# Tuning an antibody against a HEAT repeat protein

The target is a HEAT repeat domain-containing protein from Nostocales: MLQLAPTDSVAIVASFLFDPKEQICELAALTLGESRLEEAFDLLRNCWQQTRNVELRGTLLLAIGMLRQDKAIDYLISIVAQGKDIDAKDAIAALAIYREDRELWQRVDQASKQRANQ

The starting antibody Fv, numbered sequentially along each chain: VH: QVQLQQSGPGLVKPSQTLSLTCGISGDSISPRFSAWNWLRQSPSRGLEWLGRTLYSRGWKNDYAVSMKSRITINPDTSRNQFSLQLNSVTPEDTAVYYCARYSPEFISGILVYDVVWGRGTLVTVSS VL: QSVLTQPPSASGTPGQRVTISCSGSSSNIGRRGVNWYQQVPGKPPKLLIYYDHFRSSGVSDRFSGSKSGTSASLAISGLQSEDEADYYCEADDLNDNTTVFGGGTKLTVL

Structure prediction before any mutation:
Amino acid sequence: MLQLAPTDSVAIVASFLFDPKEQICELAALTLGESRLEEAFDLLRNCWQQTRNVELRGTLLLAIGMLRQDKAIDYLISIVAQGKDIDAKDAIAALAIYREDRELWQRVDQASKQRANQ
Amino acid sequence: QVQLQQSGPGLVKPSQTLSLTCGISGDSISPRFSAWNWLRQSPSRGLEWLGRTLYSRGWKNDYAVSMKSRITINPDTSRNQFSLQLNSVTPEDTAVYYCARYSPEFISGILVYDVVWGRGTLVTVSS
Amino acid sequence: QSVLTQPPSASGTPGQRVTISCSGSSSNIGRRGVNWYQQVPGKPPKLLIYYDHFRSSGVSDRFSGSKSGTSASLAISGLQSEDEADYYCEADDLNDNTTVFGGGTKLTVL
């Protein structure tokens, strides 16, 4: 199967983040996450902030984690610390691909402690 | 290369349940965006989509409106197959039944479906 | 009573161009790509055209597809006896999250 290649395709794929069919929204989100393109973070984050669909929100956070970008990881950790309970759970799940990174998991644990003290 | 292999009885009595299984080789039914479909074809109705199962943060089913009350499609990830059950059949359910994999993907920003068909199985509903 | 409407038959002589129409709605053809299938008796459908106008691998350039609004068309140029088959259009339908087919067109080559 072919993957997202050129930068101009990013905007076209991103337009499907708001498709009426949830399956297509999720495919678009994961396609953007797999691309690891710099511009994908803002597109995924903006969609996550706008949608109320619980399953799609979880998939968007997973896609953000797949980018392997410092800003994407920082954003997820901020959700662990200060987000709603369900979003924090999904952010931790999205960060699970980094569980062998001891320094990152110390940051995740620290963020979890912050939410418990609030 | 993906191949779909159907099995099940070719003759079913009216009011019984029609059951078919579609085995998958060259691909996995495990969690991906492929949709696993059942269709049928008869001279009177032509080609008719019955329903599908797919995994998207959980297994989900979509069924044709006319079939909702009678149809069940189940994945079996351990055996790499999926099934069709159609309850309370009548002779009008006599048809060639197909399974098919529909795989959506983005190619240069264009949404397409890659489609693989099974060979089909004639099921006759008769006393 | 298929959701997509096709003429039940079409015909032509060898060498001619034939078109087969497919009418739908804004919930299917108007918003999603149209696939076209060729079916020879006794075999499963074979994908000819996907996403309105792209030919599947190994399909002759005598087959072409197009779409305008909520209607799609399959064109076969240089008609050959081997083109005698049933032809179906297909699209997603966004109202019911389903897949819908046309009733099929039986093409006869005279």
């Amino acid at each position: 199967m072919l993957q997202l290649a050129p930068t101009d395709s990013v905007a076209i794929v991103a337009s499907f983040l708001f498709d009426p069919k949830e399956q297509i929204c999720e495919l678009a989100a994961l396609t953007l996450g797999e691309s690891r393109l710099e511009e994908a973070f803002d597109l995924l984050r903006n969609c996550w902030q706008q949608t109320r669909n619980v399953e799609l929100r979880g998939t968007l956070l997973l896609a953000i984690g797949m980018l392997r970008q410092d800003k994407a990881i920082d954003y997820l950790i901020s959700i662990v610390a200060q987000g709603k309970d369900i979003d924090a759970k999904d952010a931790i799940a999205a960060l699970a691909i980094y569980r062998e990174d001891r320094e990152l998991w110390q940051r995740v644990d620290q963020a979890s402690k912050q939410r418990a003290n609030q | 290369q993906v191949q779909l292999q159907q099995s099940g009885p070719g003759l079913v009595k009216p009011s019984q349940t029609l059951s078919l299984t579609c085995g998958i080789s060259g691909d996995s039914i495990s969690p991906r965006f492929s949709a696993w479909n059942w269709l049928r074809q008869s001279p009177s109705r032509g080609l008719e989509w019955l329903g599908r199962t797919l995994y998207s943060r959980g297994w989900k089913n979509d069924y044709a409106v006319s079939m909702k009350s009678r149809i069940t499609i189940n994945p079996d990830t351990s055996r790499n197959q999926f099934s069709l059950q159609l309850n309370s059949v009548t002779p009008e359910d006599t048809a060639v039944y197909y399974c098919a994999r529909y795989s959506p993907e983005f190619i240069s920003g264009i949404l397409v479906y890659d489609v693989v068909w099974g060979r089909g199985t004639l099921v006759t509903v008769s006393s | 009573q298929s959701v997509l409407t096709q003429p039940p038959s079409a015909s032509g002589t060898p060498g001619q161009r034939v078109t087969i129409s497919c009418s739908g709605s804004s919930s299917n053809i108007g918003r999603r790509g149209v696939n076209w299938y060729q079916q020879v008796p006794g075999k499963p459908p074979k994908l000819l055209i996907y996403y309105d106008h792209f030919r599947s691998s190994g399909v002759s350039d005598r087959f072409s597809g197009s779409k305008s609004g909520t209607s799609a068309s399959l064109a076969i140029s240089g008609l050959q006896s081997e083109d005698e088959a049933d032809y179906y259009c297909e699209a997603d339908d966004l109202n019911d999250n389903t897949t819908v087919f046309g009733g099929g067109t039986k093409l006869t080559v005279l």

Every structure and every effect on binding described here comes from computed models of the complex, not from measurement.

## The heavy-chain loops and CDR-L1

What happens when VH S56R, L111D and Y113H are combined with VL R32G? Predicted affinity is far lower than for the starting design, which remains the running best. VH Ser56 originally hydrogen-bonds to target Glu26, and VH Leu111 rests against target Phe16 and Ile24, while the other two residues only graze the target. The mutant cannot be placed reliably. Putting a charged aspartate against hydrophobic side chains is a plausible cause, though it is not tested alone.

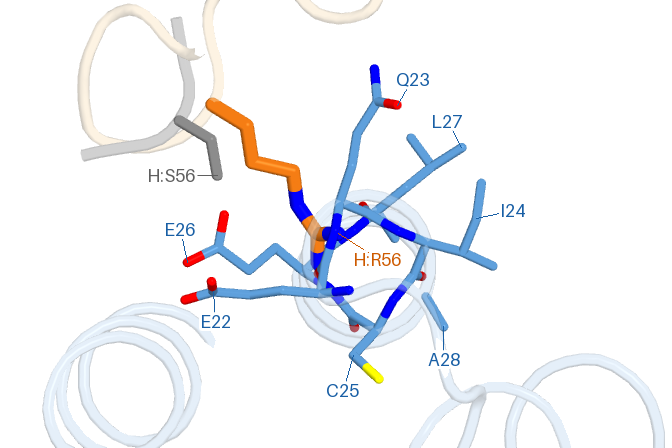
VH S56R laid onto the earlier pose near target Glu22 to Ala28, with the old side chain gray, the new one orange and target residues blue. Dashes in these pictures mark polar contacts in a single prediction; the description keeps to bonds found in a majority of the models.

How does a mutant with VH R57S, S108A and L111F fare? It scores far below the starting design, and no dependable binding mode emerges. Serine cannot reproduce the salt bridge from VH Arg57 to target Asp90, which may be the main loss. The other changes affect a faint contact with target Ser9 and the packing against target Phe16 and Ile24.

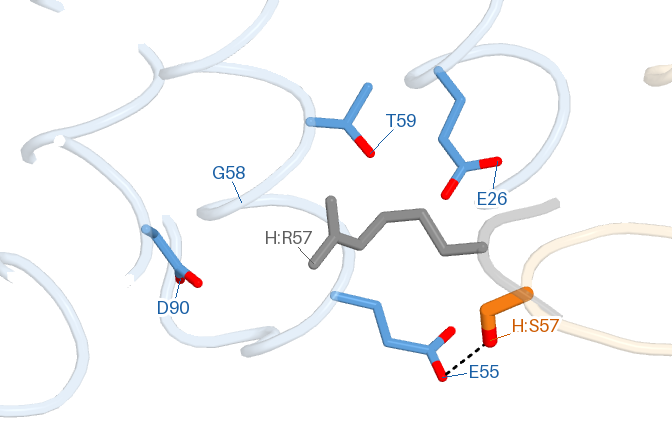
VH R57S with target Glu26, Glu55, Gly58, Thr59 and Asp90.

What about VH G58Y and P104Y with VL R32M? Predicted affinity increases, and this mutant becomes the running best. Where glycine had no lasting contact, VH Tyr58 both packs against and hydrogen-bonds to target Glu55. VH Tyr104 lies along target Lys21, Gln23 and Ile24, whereas proline met Ile24 and Leu27. VL Met32 settles against target Pro20 and Lys21, and VL Tyr51 gains a hydrogen bond to target Asp19. Neutral methionine probably suits a neighboring lysine better than arginine does, but the three changes share the credit.

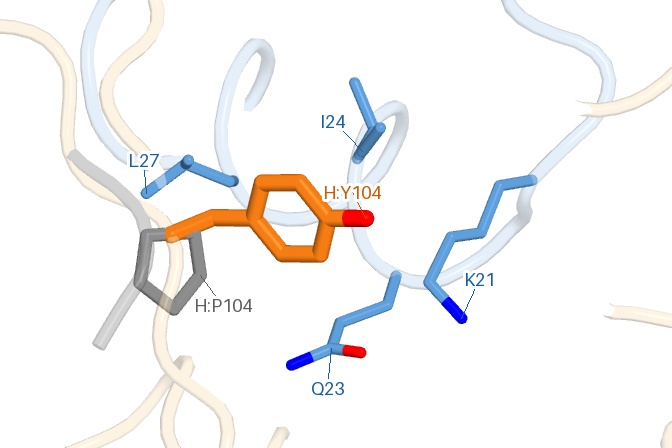
VH P104Y beside target Lys21, Gln23, Ile24 and Leu27.

## Around target Lys21 and the adjoining helix

What do VH F33V and R52S do? They are predicted to weaken binding relative to the running best. VH Phe33 covers target Glu26, Leu27 and Leu30, but valine sits farther along, on Leu30, Thr31 and Glu34, in a shifted pose. VH Ser52 replaces a positive charge near target Lys21 with a hydrogen bond to Gln23. That looks helpful, yet VH Tyr104 slips off target Lys21 and Ile24, and VH Phe106 leaves target Phe16. New packing elsewhere apparently fails to compensate.

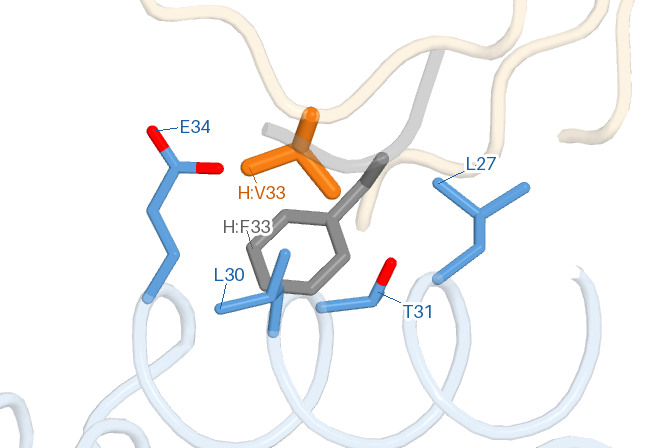
VH F33V near target Leu27, Leu30, Thr31 and Glu34, with the old binder laid onto the new pose.

Where do VH R52E, Y104S, S108T and L111Y lead? Predicted affinity decreases sharply, and the complex has no trustworthy arrangement. Glutamate should in principle complement target Lys21. However, serine gives up the ring that VH Tyr104 lays over target Lys21, Gln23 and Ile24, and VH Tyr111 brings bulk and a hydroxyl where leucine meets target Phe16. Either could outweigh a better charge match.

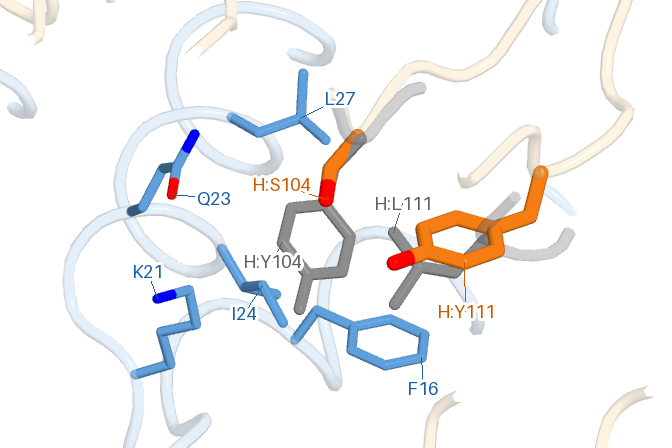
VH Y104S and L111Y laid onto the earlier pose, with target Phe16, Lys21, Gln23, Ile24 and Leu27.

And VH E105I together with VL D92V? The pair scores far below the running best, with its placement left uncertain. VH Glu105 only brushes target Leu27, whereas VL Asp92 forms a salt bridge with target Lys21. Valine would deprive that lysine of a partner charge while VH Arg52 is still nearby, making D92V the likelier culprit.

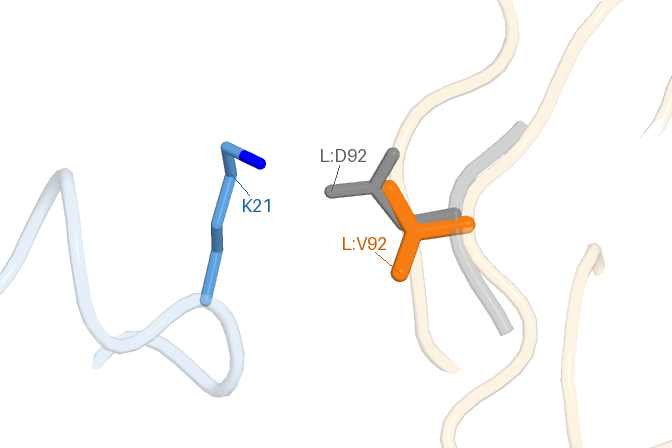
VL D92V laid onto the earlier pose beside target Lys21.

## CDR-H3 and the target's N-terminal region

What comes of VH I107V and S108Q? Predicted affinity is higher, so both are carried forward. VH Ser108 scarcely reached target Ser9, while Gln108 makes a backbone hydrogen bond with it and packs against target Ala5. VH position 107 has no consistent contact either way. Elsewhere, VH Phe33 picks up target Leu2, and VH Arg57 hydrogen-bonds to the backbone of target Glu55, suggesting that the pair subtly improves the wider fit.

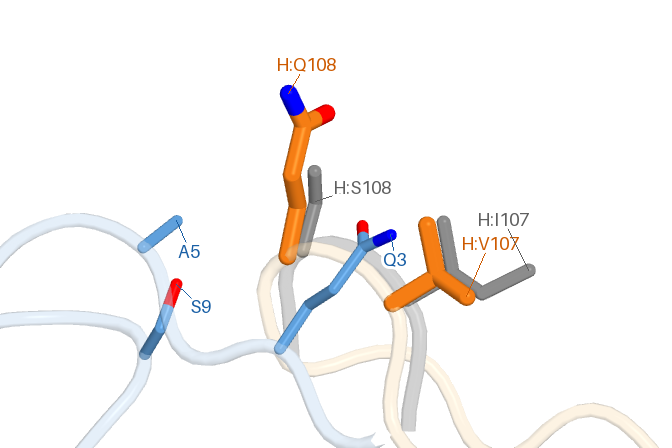
VH S108Q and I107V with target Gln3, Ala5 and Ser9.

How does the design respond to VH Y104K and Q108L plus VL Y51F? Its predicted affinity is much lower. VH Lys104 keeps target Ile24 but loses Lys21, a like charge. VH Leu108 preserves glutamine's contacts. VL Phe51 lacks the hydroxyl that bonded to target Asp19 and also stops packing against target Phe16, Asp19 and Ile24, while VL Met32 lets go of target Pro20. The losses point toward VH 104 and VL 51 without separating them.

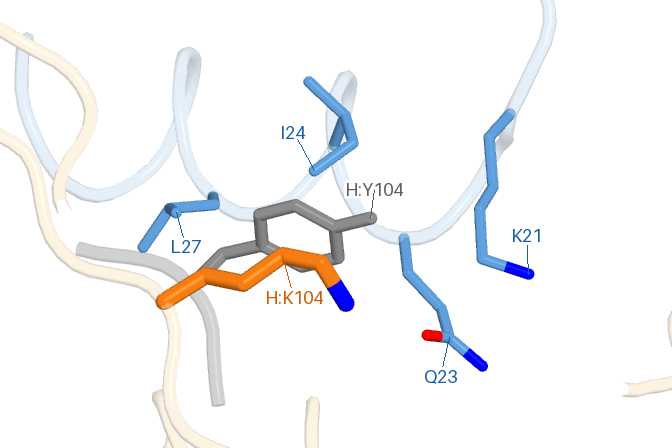
VH Y104K beside target Lys21, Gln23, Ile24 and Leu27.

## The acidic patch and the hydrophobic patch

What is the effect of VH A35W, S56Y and Y58W? Together they are predicted to weaken binding greatly. VH Trp35 does pack against target Gln23, and VH Tyr56 exchanges serine's bond to target Glu26 for one to Glu22, with added packing. But VH Trp58 loses tyrosine's hold on target Glu55, and VH Arg57 loses a salt bridge to that same glutamate. The larger rings may be displacing the loop from more valuable contacts.

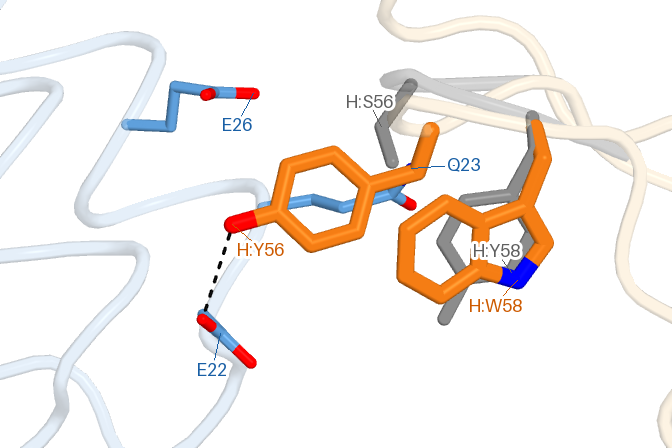
VH S56Y and Y58W near target Glu22, Gln23 and Glu26, with the old binder laid onto the new pose.

What if VH Y102R, E105L and F106H are made instead? This mutant scores far below the running best and finds no convincing pose. VH Tyr102 skims target Gln23 and VH Glu105 leans on target Met1, but VH Phe106 nestles among target Val13, Phe16, Leu27, Ala28 and Thr31. Smaller, more polar histidine is probably a poor match for that largely hydrophobic pocket, although the other changes may contribute.

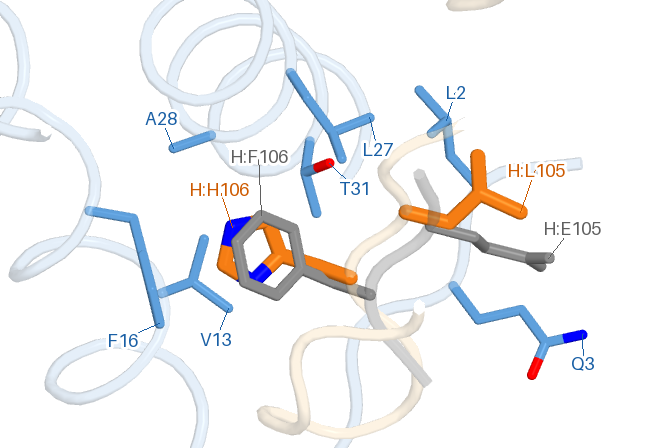
VH F106H and E105L laid onto the earlier pose, with target residues including Val13, Phe16, Leu27 and Thr31.

How do VH F33Y, S56H, Y58F and L111F compare with the running best? Predicted affinity decreases. VH Tyr33 and His56 both hydrogen-bond to target Glu26, and VH Phe111 keeps leucine's contact with target Phe16. However, VH Phe58, with no hydroxyl, disengages from target Glu55. The pose shifts, and VH Arg57 abandons target Asp90 for Glu22 and Glu26, which suggests that salt bridges here are not interchangeable.

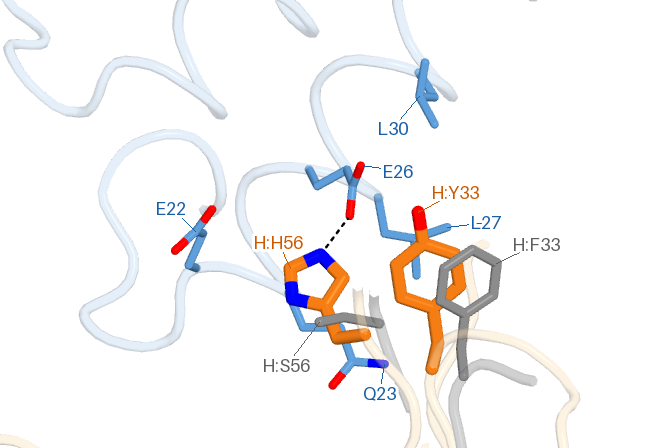
VH F33Y and S56H near target Glu22, Gln23, Glu26, Leu27 and Leu30, with the old binder laid onto the new pose.

What follows from VH S56K, Y58S and Y104L? The result is a large decrease in predicted affinity. VH Lys56 forms salt bridges with target Glu22 and Glu55, but VH Arg57 and Ser58 lose the bonds their positions had to Glu55. The lysine may be competing with arginine for one partner. Meanwhile, VH Leu104 touches target Gln23 and Ile24 but no longer covers Lys21.

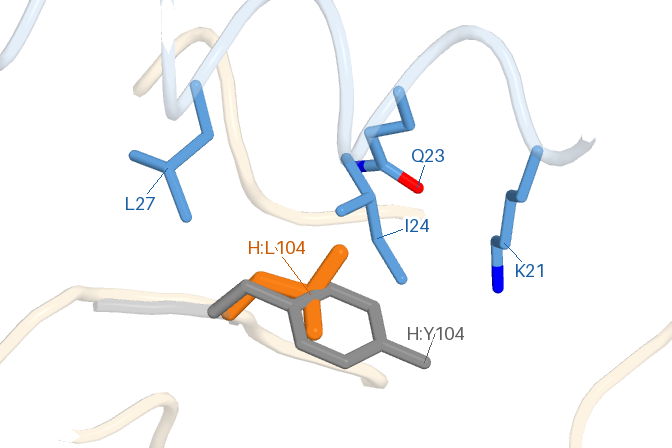
VH Y104L beside target Lys21, Gln23, Ile24 and Leu27.

## The rim of the interface

What do VH Y102F and E105S bring alongside VL G33K and S56A? They are predicted to strengthen binding, and all four join the running best. The contacts do not explain why. VH Phe102 grazes target Gln23 as tyrosine did, VH Ser105 trades packing against target Met1 for a faint touch on Leu27, and neither VL position engages the target steadily. A more positive net charge might suit this acidic target, but that is conjecture.

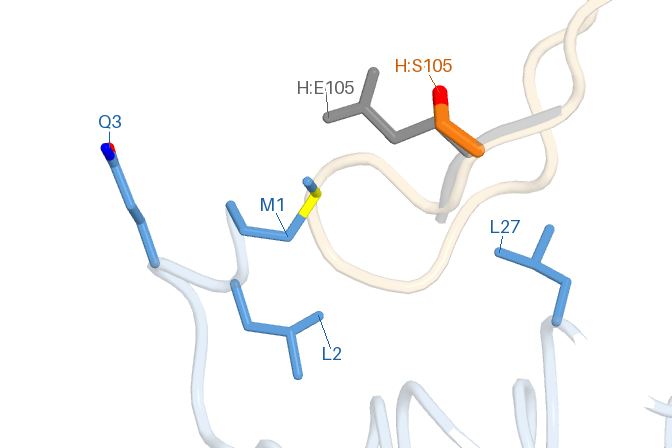
VH E105S with target Met1, Leu2, Gln3 and Leu27.

How about VL R31K and T98A? Predicted affinity is essentially unchanged, and neither is kept. VL Lys31 retains arginine's charge and its glancing contact with target Pro20, while VL position 98 stays out of steady contact. Elsewhere, VH Phe106 gains a backbone hydrogen bond with target Met1 and VH Lys60 loses its salt bridge to target Glu26, perhaps an even trade.

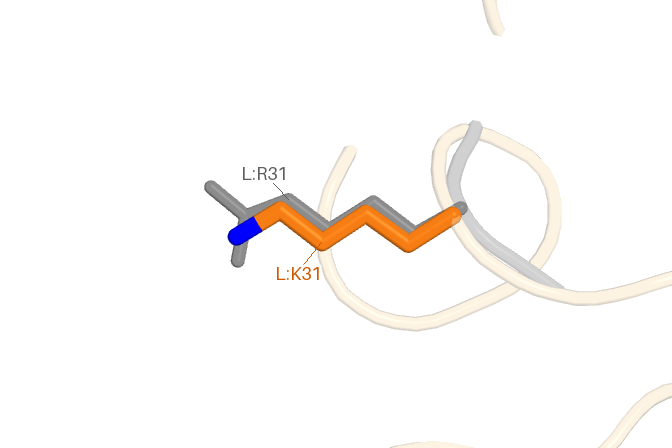
VL R31K, with no target residue close enough to be drawn.

## Across the heavy-chain loops and CDR-L3

What happens with VH F33I, R57V and Y104R plus VL L94V? Predicted affinity is far lower, and the mutant's position on the target is unresolved. VH Arg57 bridges target Glu55 and Asp90, hydrogen-bonds to Thr59 and lies along Gly58 and Leu62, a reach that short, uncharged valine cannot match. The mutant also removes the rings that cover target Leu27, Leu30, Lys21 and Ile24, so the blame cannot be assigned to one change. VL Leu94 only brushes target Pro20.

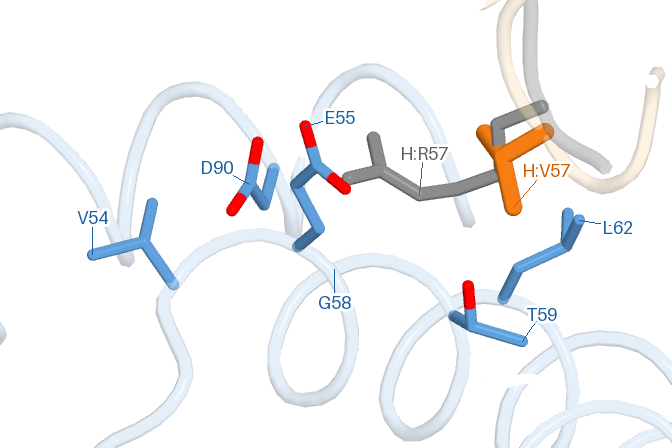
VH R57V with target Val54, Glu55, Gly58, Thr59, Leu62 and Asp90.

## The whole interface

The best design carries VH G58Y, Y102F, P104Y, E105S, I107V and S108Q with VL R32M, G33K and S56A. It scores far above the start, and its interface is confidently modelled.

Its sequence: VH: QVQLQQSGPGLVKPSQTLSLTCGISGDSISPRFSAWNWLRQSPSRGLEWLGRTLYSRYWKNDYAVSMKSRITINPDTSRNQFSLQLNSVTPEDTAVYYCARFSYSFVQGILVYDVVWGRGTLVTVSS VL: QSVLTQPPSASGTPGQRVTISCSGSSSNIGRMKVNWYQQVPGKPPKLLIYYDHFRASGVSDRFSGSKSGTSASLAISGLQSEDEADYYCEADDLNDNTTVFGGGTKLTVL

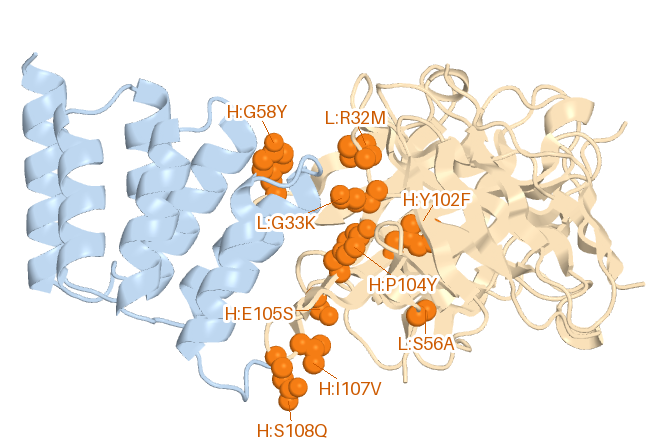
The final complex, with the target pale blue, the binder pale orange and side chains that differ from the start as orange spheres.

The predictions favor hydrophobic side chains on the target's nonpolar face: VH Phe106 in the pocket around target Val13, Phe16 and Leu27, VH Leu111 on target Phe16, and VH Phe33 on target Leu27 and Leu30. At the acidic patch they favor well-placed positive charges and hydrogen-bond donors, with VH Arg57 between target Glu55 and Asp90, VH Tyr58 on target Glu55, and VH Lys60 by target Glu22 and Glu26. Around target Lys21, they favor packing from VH Tyr104 and VL Met32, a countercharge from VL Asp92, and the hydroxyl of VL Tyr51 reaching target Asp19.

They disfavor mutants that put polar residues on the hydrophobic face, add positive charge beside target Lys21, or enlarge VH Ser56 while replacing Tyr58, even when new bonds appear. Because every mutant combines several changes, these preferences for individual positions remain inferences.